# Designing a minibinder for a Cellulomonas PLAT domain-containing protein

Target sequence: MTLVVVLVAATSVGCSAHGPTEGSLAVGGGSEFTLCITPHVGEDRALGATYATNEGSSDITITSVELVDATGVEVGDAFAVLDDGSDDGYSVGAPVPPDPEDDAYSVPAWERRVDAEGAVIAPGETWQVIQVVKVTSAADAGFEALRIEYTEDRSTRVAQNTTRMEVEGRGAQCE

Starting binder: SAALHLLKEIEAVADTMSITVNDKTLIVEARAYSKGFPEDYYAYLKVTKEEFEAVKEKFGDYIIN

Backbone model:
Amino acid sequence: MTLVVVLVAATSVGCSAHGPTEGSLAVGGGSEFTLCITPHVGEDRALGATYATNEGSSDITITSVELVDATGVEVGDAFAVLDDGSDDGYSVGAPVPPDPEDDAYSVPAWERRVDAEGAVIAPGETWQVIQVVKVTSAADAGFEALRIEYTEDRSTRVAQNTTRMEVEGRGAQCE
Amino acid sequence: SAALHLLKEIEAVADTMSITVNDKTLIVEARAYSKGFPEDYYAYLKVTKEEFEAVKEKFGDYIIN
């Protein structure tokens, strides 16, 4: 009599609502947030960020990472790091690559990183996805979200968080 | 949840962190000058009721009002 496992599956999972282009990759977790940063013009920084969880039963492969409504920035490489329960994710807003003296927290994640495009997220896994961004305008820089395109079951899907990035500059206040 | 992950990352590198609550909005202020973070760091997080309860459980000591 080993029927205990059946109890968990059907009723405790609810909340995965899927639209026409949505799949099983959950990004942002329902939160909205705005990052307010010093511009650091010309520096590569980890400004596009999200955690992405595969809530499905098949592998997900990331095919692109994009910024939504970006202005005053240059887009660099994107990378991903498995969140394995340790406290060694990449610090959002930190320089890329990390300075081992000033950014030691991010060094383990940097060393474990893979290119975001082509990264495979297994069912149940959470990965941190970082889009490197360089601010090019101290007065008018930002973006509205990070968007991830991916394949799941041979279909192309899209997930998008609601993380805004703004720079603190003349006339622009983070609020 | 994204809110818990963000707060964990900020806590790990911040010299100071505080959370102000306005209805279902968390305003996170952190300073991390010694760790390569931007000099001042604000995050405005709109959270679900479930996320808010989880934040109180894990980060309640940072909540000020």

All structures and outcomes here are computer predictions, and none is a laboratory measurement.

## Round 1: H to I at position 5, E to V at 9, V to L at 13

These swaps in the binder's first helix are predicted to impair binding. Neither version docks convincingly, so contacts cannot explain the difference. The starting binder stays.

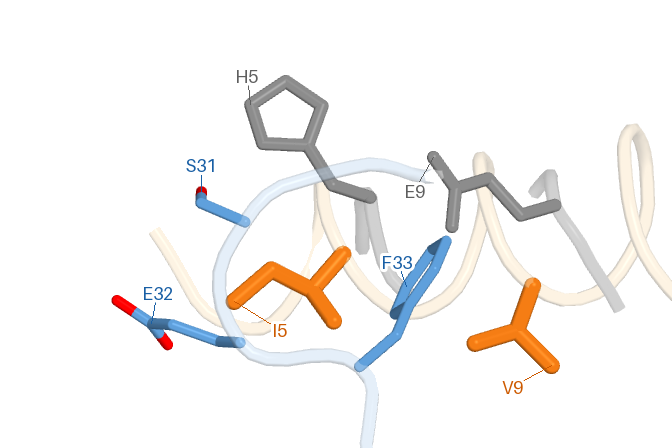
E to V at position 9 and H to I at 5 appear near target S31, E32 and F33, with the old binder overlaid on the new pose, old side chains gray, new ones orange and target residues blue. Dashes in these pictures mark polar contacts in a single prediction; the description keeps to bonds found in a majority of the models.

## Round 2: V to N at position 13, K to Y at 35, P to H at 38

The modelled interaction gets weaker with these swaps, spread over the binder's first helix, a loop and its third strand. The placement remains too uncertain to interpret, and they are dropped.

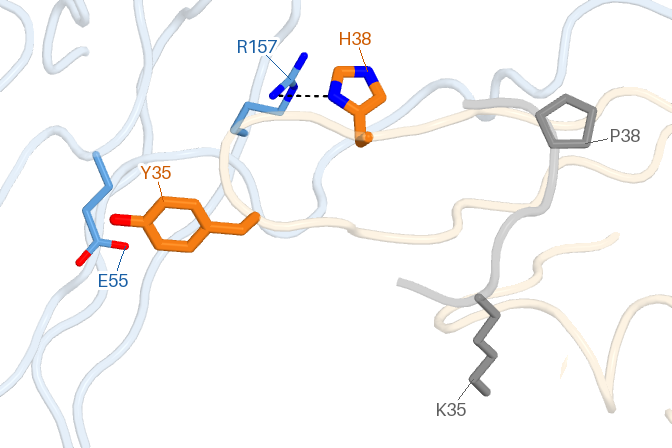
K to Y at position 35 and P to H at 38 appear near target E55 and R157, with the old binder overlaid on the new pose.

## Round 3: E to M at position 39, D to N at 40, Y to H at 42

With its third strand changed, the binder is predicted to bind better and becomes the best design so far. A credible pose emerges: binder N40 and H42 form backbone hydrogen bonds with target T38 and C36, as paired strands do, while binder M39 rests against target I37 and G93. Shedding negative charge may help against this acidic target, though no swap is isolated.

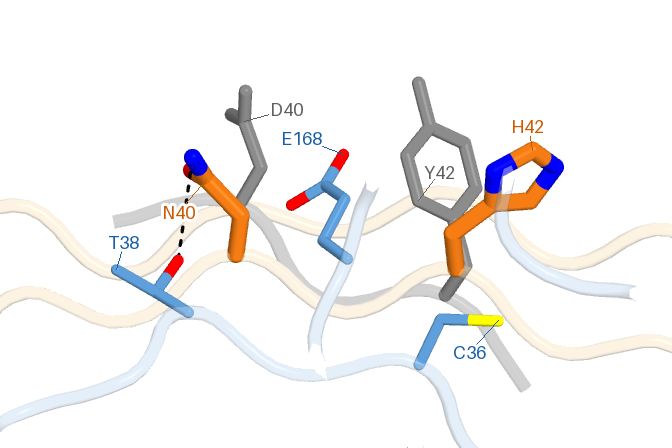
Y to H at position 42 and D to N at 40 are shown with target C36, T38 and E168.

## Round 4: K to R at position 35, M to E at 39, H to I at 42

This combination is predicted to impair binding severely and is discarded. The pose becomes unreliable. Glutamate puts a charge where binder M39 meets hydrophobic target I37, a plausible cause, although the other swaps may contribute.

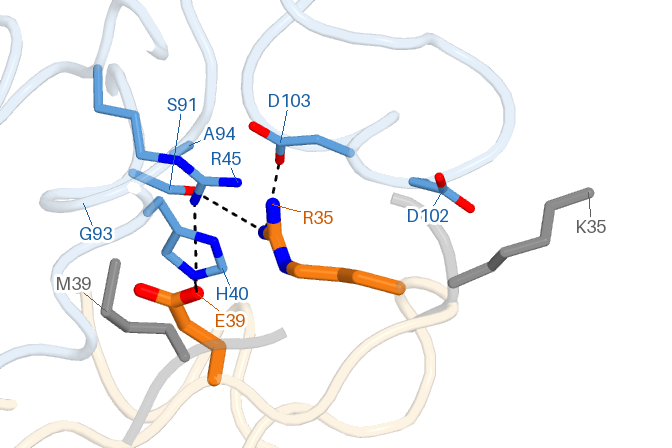
M to E at position 39 and K to R at 35 are shown with target H40, R45, G93 and D102.

## Round 5: A to R at position 43

The modelled interaction gets much weaker, so alanine stays. Binder A43, in the pairing strand, only grazes target T34 and L35, yet arginine there leaves no dependable pose. The site probably lacks room for a long, charged side chain.

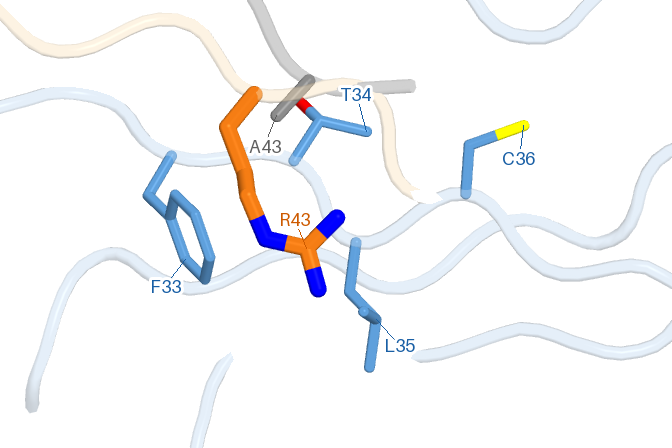
A to R at position 43 is shown with target F33, T34, L35 and C36.

## Round 6: H to Y at position 5, G to W at 36

The binder is predicted to bind worse, and neither swap is kept. Beforehand, binder H5 lies against target Y51 and the backbone of binder G36 hydrogen-bonds to target D102; afterwards, docking is uncertain. Tryptophan may crowd a loop that benefits from glycine's flexibility, but tyrosine could also be responsible.

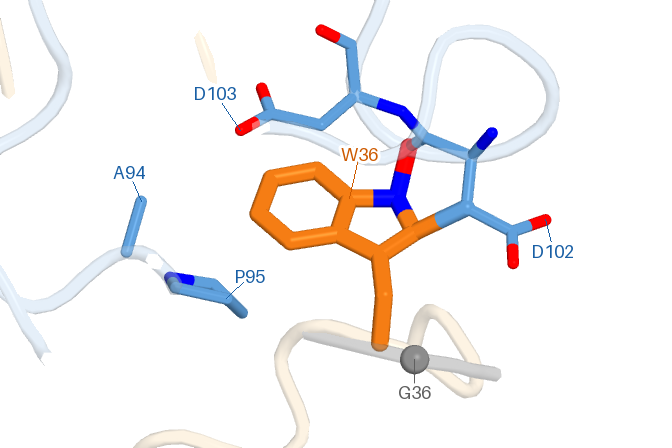
G to W at position 36 is shown with target A94, P95, D102 and D103.

## Round 7: Y to H at position 44

This strand swap is predicted to improve binding and is carried forward. Binder H44 keeps the backbone pairing with target T34, and now also touches target E175 and hydrogen-bonds to its backbone. The smaller polar ring seems to suit the target's chain end, though contacts also shift elsewhere.

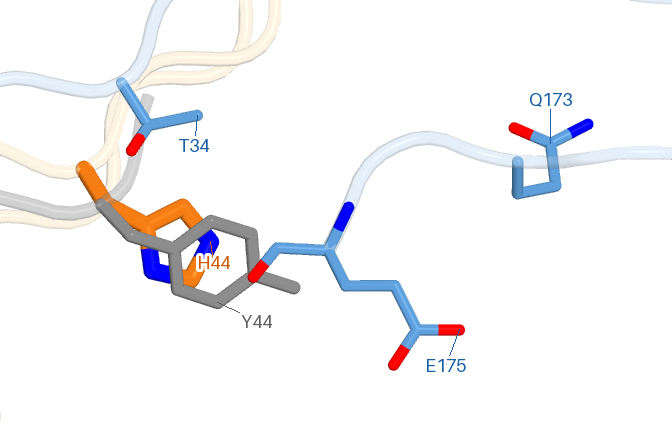
Y to H at position 44 is shown with target T34, Q173 and E175.

## Round 8: F to L at position 37, P to D at 38

The modelled interaction gets stronger, and both swaps join the best design so far. Binder L37 retains phenylalanine's contact with target A94, gives up those with P95, D102 and D103, and gains backbone hydrogen bonds to target H40 and R45. Binder D38 meets target H40 much as proline does. A smaller side chain or a freer backbone may let the loop settle.

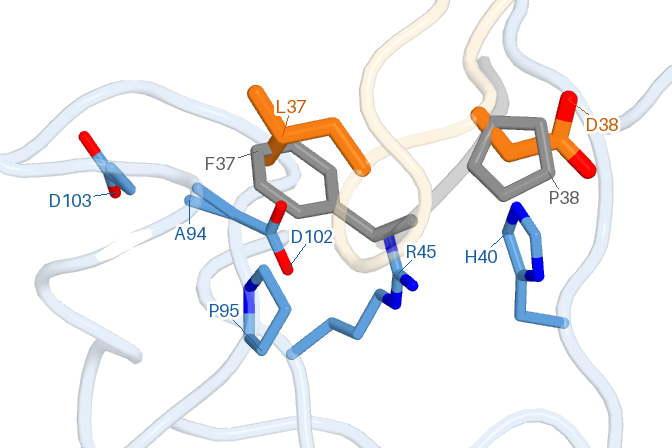
F to L at position 37 and P to D at 38 are shown with target H40, R45, A94 and P95.

## Round 9: S to T at position 18

Predicted binding is essentially unchanged, and serine stays. Neither residue, in the binder's first strand, makes lasting contact with the target.

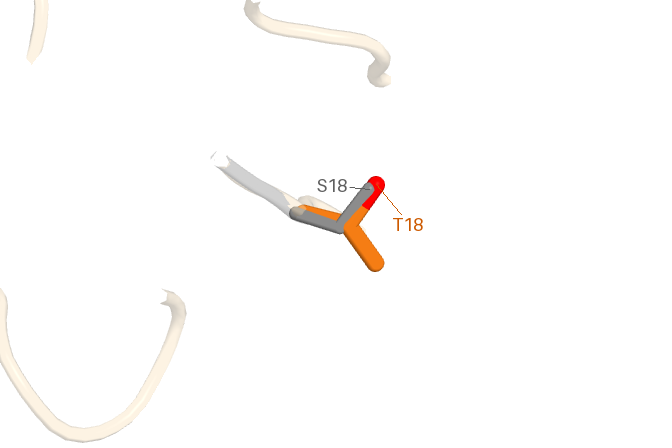
S to T at position 18 is shown, with no target residue near enough to draw.

## Round 10: A to V at position 2, K to R at 8, M to Q at 39

Together these swaps are predicted to impair binding, and they are dropped. Binder V2 adds contact with target G28, and binder R8 hydrogen-bonds to target Y51. Binder Q39 trades contact with target I37 and G93 for a hydrogen bond to the T38 backbone, while binder A43 loses target L35. The lost packing may outweigh the new bonds, but no single swap can be blamed.

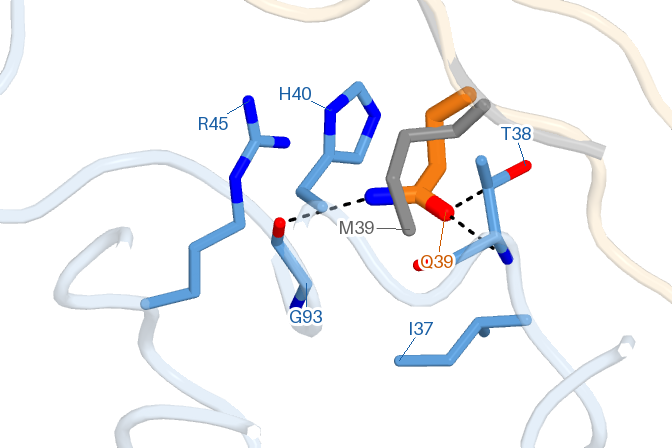
M to Q at position 39 is shown with target I37, T38 and G93.

## Round 11: L to R at position 6, L to R at 37, E to R at 51

The binder is predicted to bind far worse, so all are rejected. No reliable pose survives. Arginines replace binder L6, near target F33, L35 and V92; binder L37, against target A94; and binder E51, which hydrogen-bonds to target S31. Placing charge beside nonpolar surfaces is a likely cost, even on an acidic target.

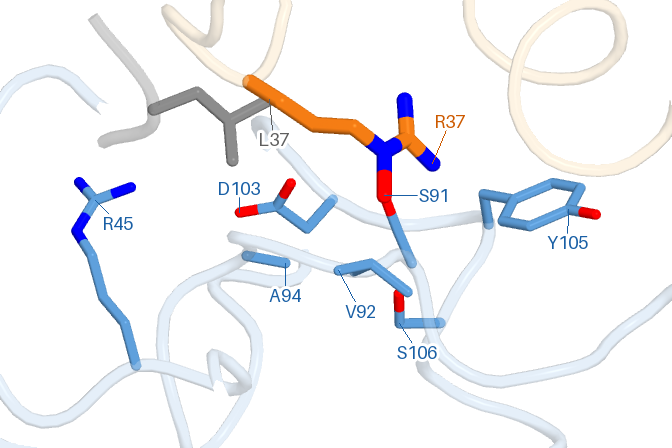
L to R at position 37 is shown with target R45, V92, A94 and D103.

## Round 12: H to M at position 5, E to Q at 9, D to E at 23

The modelled interaction gets much stronger, making this the best design so far. Binder M5 takes over histidine's contact with target Y51. Binder Q9 lies against target Y51 and V92, without glutamate's hydrogen bonds to Y51, Q128 and S91. Binder E23, in a loop, stays clear of the target. Uncharged side chains may seat the helix better, as binder A2 and A3 gain contact with target G28 and F33, respectively, but the credit cannot be divided.

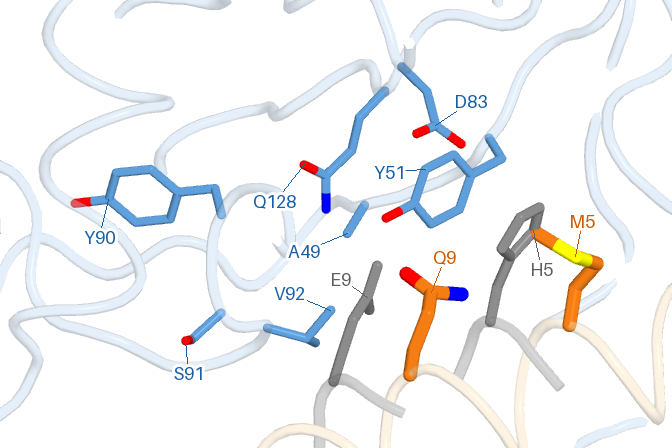
E to Q at position 9 and H to M at 5 are shown with target Y51, S91, V92 and Q128.

## Round 13: H to Y at position 42

The modelled interaction holds about steady, and histidine is retained. Both binder residues pair through the backbone with target C36. Tyrosine exchanges a hydrogen bond to the target Q173 backbone for contact with C36, C174 and E175, apparently an even trade.

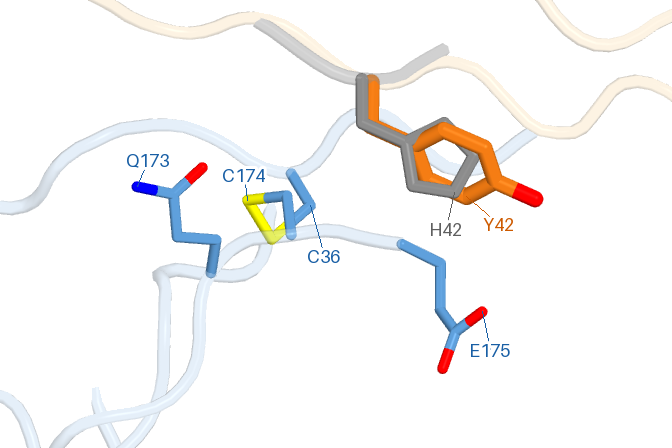
H to Y at position 42 is shown with target C36, Q173, C174 and E175.

## Round 14: Y to M at position 41

This swap is predicted to impair binding, so tyrosine stays. Binder Y41 covers target L35 and I37 and hydrogen-bonds to the target V92 backbone. Methionine only brushes the strand and has no hydroxyl, suggesting that the site rewards a broad ring with a polar tip.

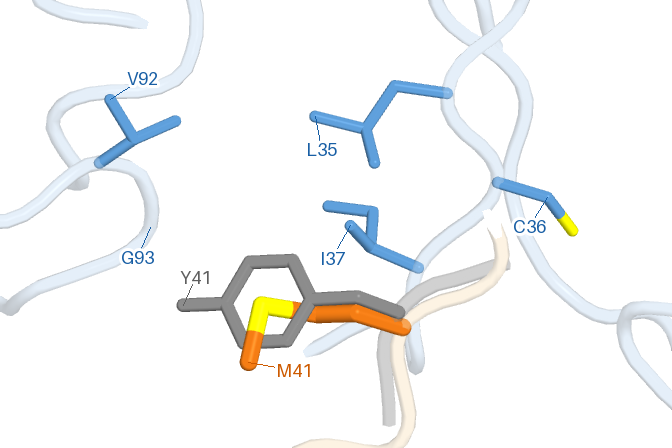
Y to M at position 41 is shown with target L35, I37 and V92.

## Round 15: L to I at position 37

With isoleucine, the binder is predicted to bind worse, and leucine remains. Binder I37 keeps the backbone bond to target R45 and contact with A94 and D103, even adding P95. The contacts do not explain the decline; branching next to the backbone may strain the loop.

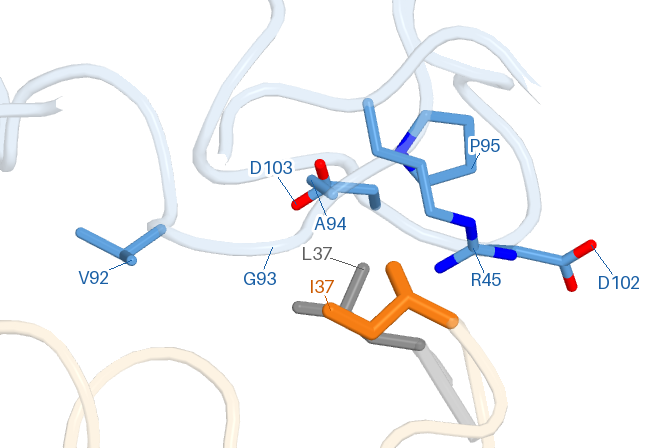
L to I at position 37 is shown with target R45, A94, P95 and D103.

## Round 16: M to Q at position 39

Alone, this swap leaves predicted binding about the same and is not adopted. Binder Q39 loses target I37 but hydrogen-bonds to target T38 and G93, which seems to compensate. That hints that the other swaps drove the decline in round 10, although the surrounding design differs.

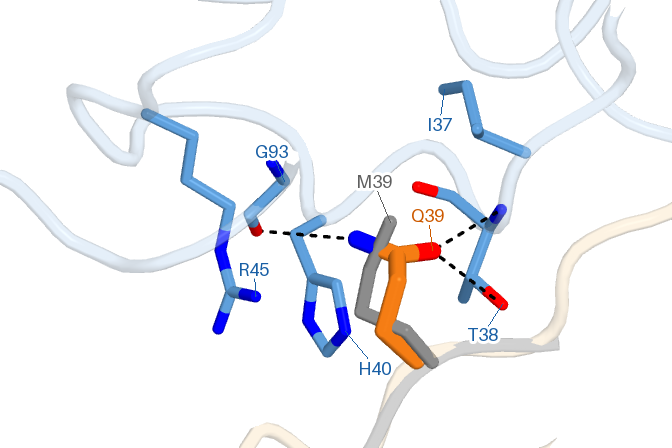
M to Q at position 39 is shown with target I37, T38 and G93.

## Round 17: Q to E at position 9, H to F at 42, K to E at 46

The modelled interaction gets far weaker, and the swaps are discarded. Binder E9 regains a hydrogen bond to target Y51 but loses V92, and binder F42 cannot make histidine's bond to target Q173. Binder E46 keeps its backbone pairing with target E32 but brings like charges together. Repulsion is a reasonable suspect, though untested alone.

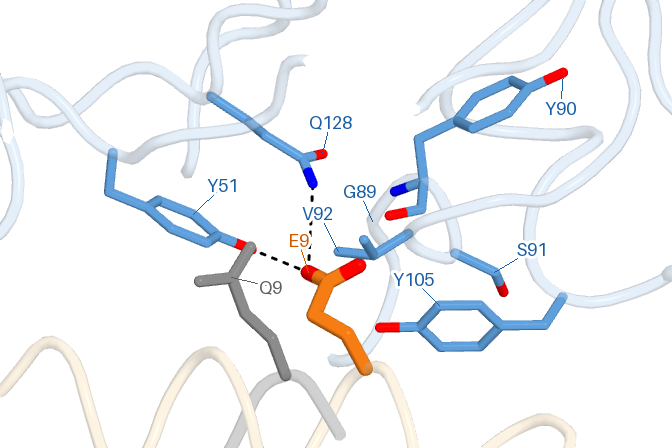
Q to E at position 9 is shown with target Y51, V92 and Q128.

## Round 18: V to N at position 47

Asparagine is predicted to impair binding sharply, so valine stays. Binder V47, just beyond the pairing strand, sits against target F33, whereas N47 makes no lasting contact. A polar amide is probably a poor partner for that aromatic ring.

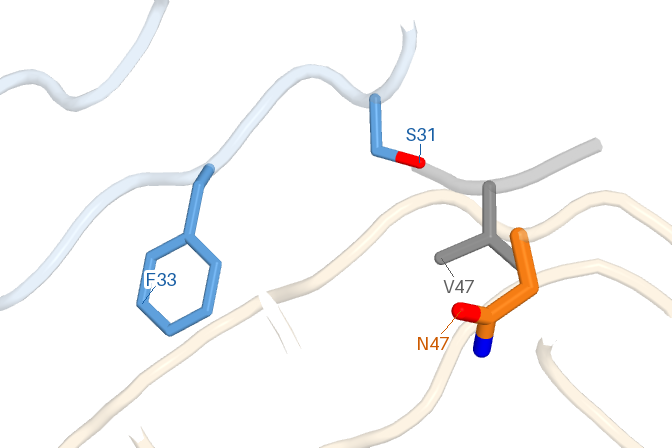
V to N at position 47 is shown with target S31 and F33.

## What this target wants from a binder

The best design overall comes from round 12 and also carries the swaps from rounds 3, 7 and 8. It has a confidently modelled interface and is predicted to bind far better than the start.

Final binder: SAALMLLKQIEAVADTMSITVNEKTLIVEARAYSKGLDMNYHAHLKVTKEEFEAVKEKFGDYIIN

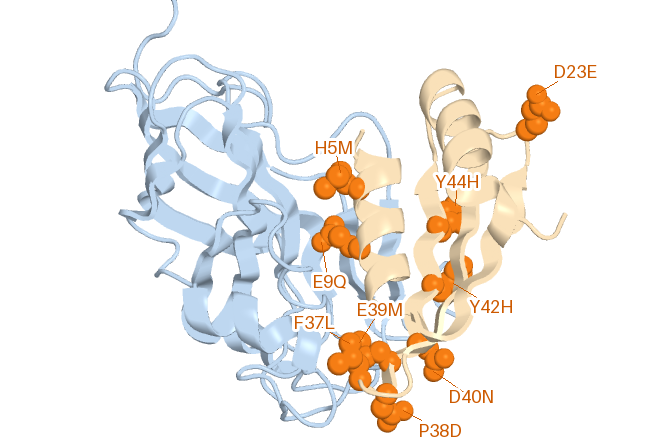
The final complex shows the target in pale blue, the binder in pale orange and side chains that differ from the start as orange spheres.

The predictions favor a binder strand whose backbone at positions 40, 42, 44 and 46 pairs with target T38, C36, T34 and E32. Along that strand, they favor M or Q at 39, tyrosine at 41 over target L35 and I37, H or Y at 42, small alanine at 43 and histidine at 44. Leucine is preferred to isoleucine at 37 in the preceding loop.

Nonpolar binder residues A2, A3, L45 and V47 gather around target F33, with V47 the one tested alone. On the helix, uncharged M5 and Q9 against target Y51 are favored as part of a joint change.

The predictions argue against arginine at binder position 43, methionine at 41 and asparagine at 47. Less certainly, because the swaps come in groups, they disfavor glutamate at 9, 39 and 46, tryptophan at 36, and arginine replacing the leucines at 6 and 37.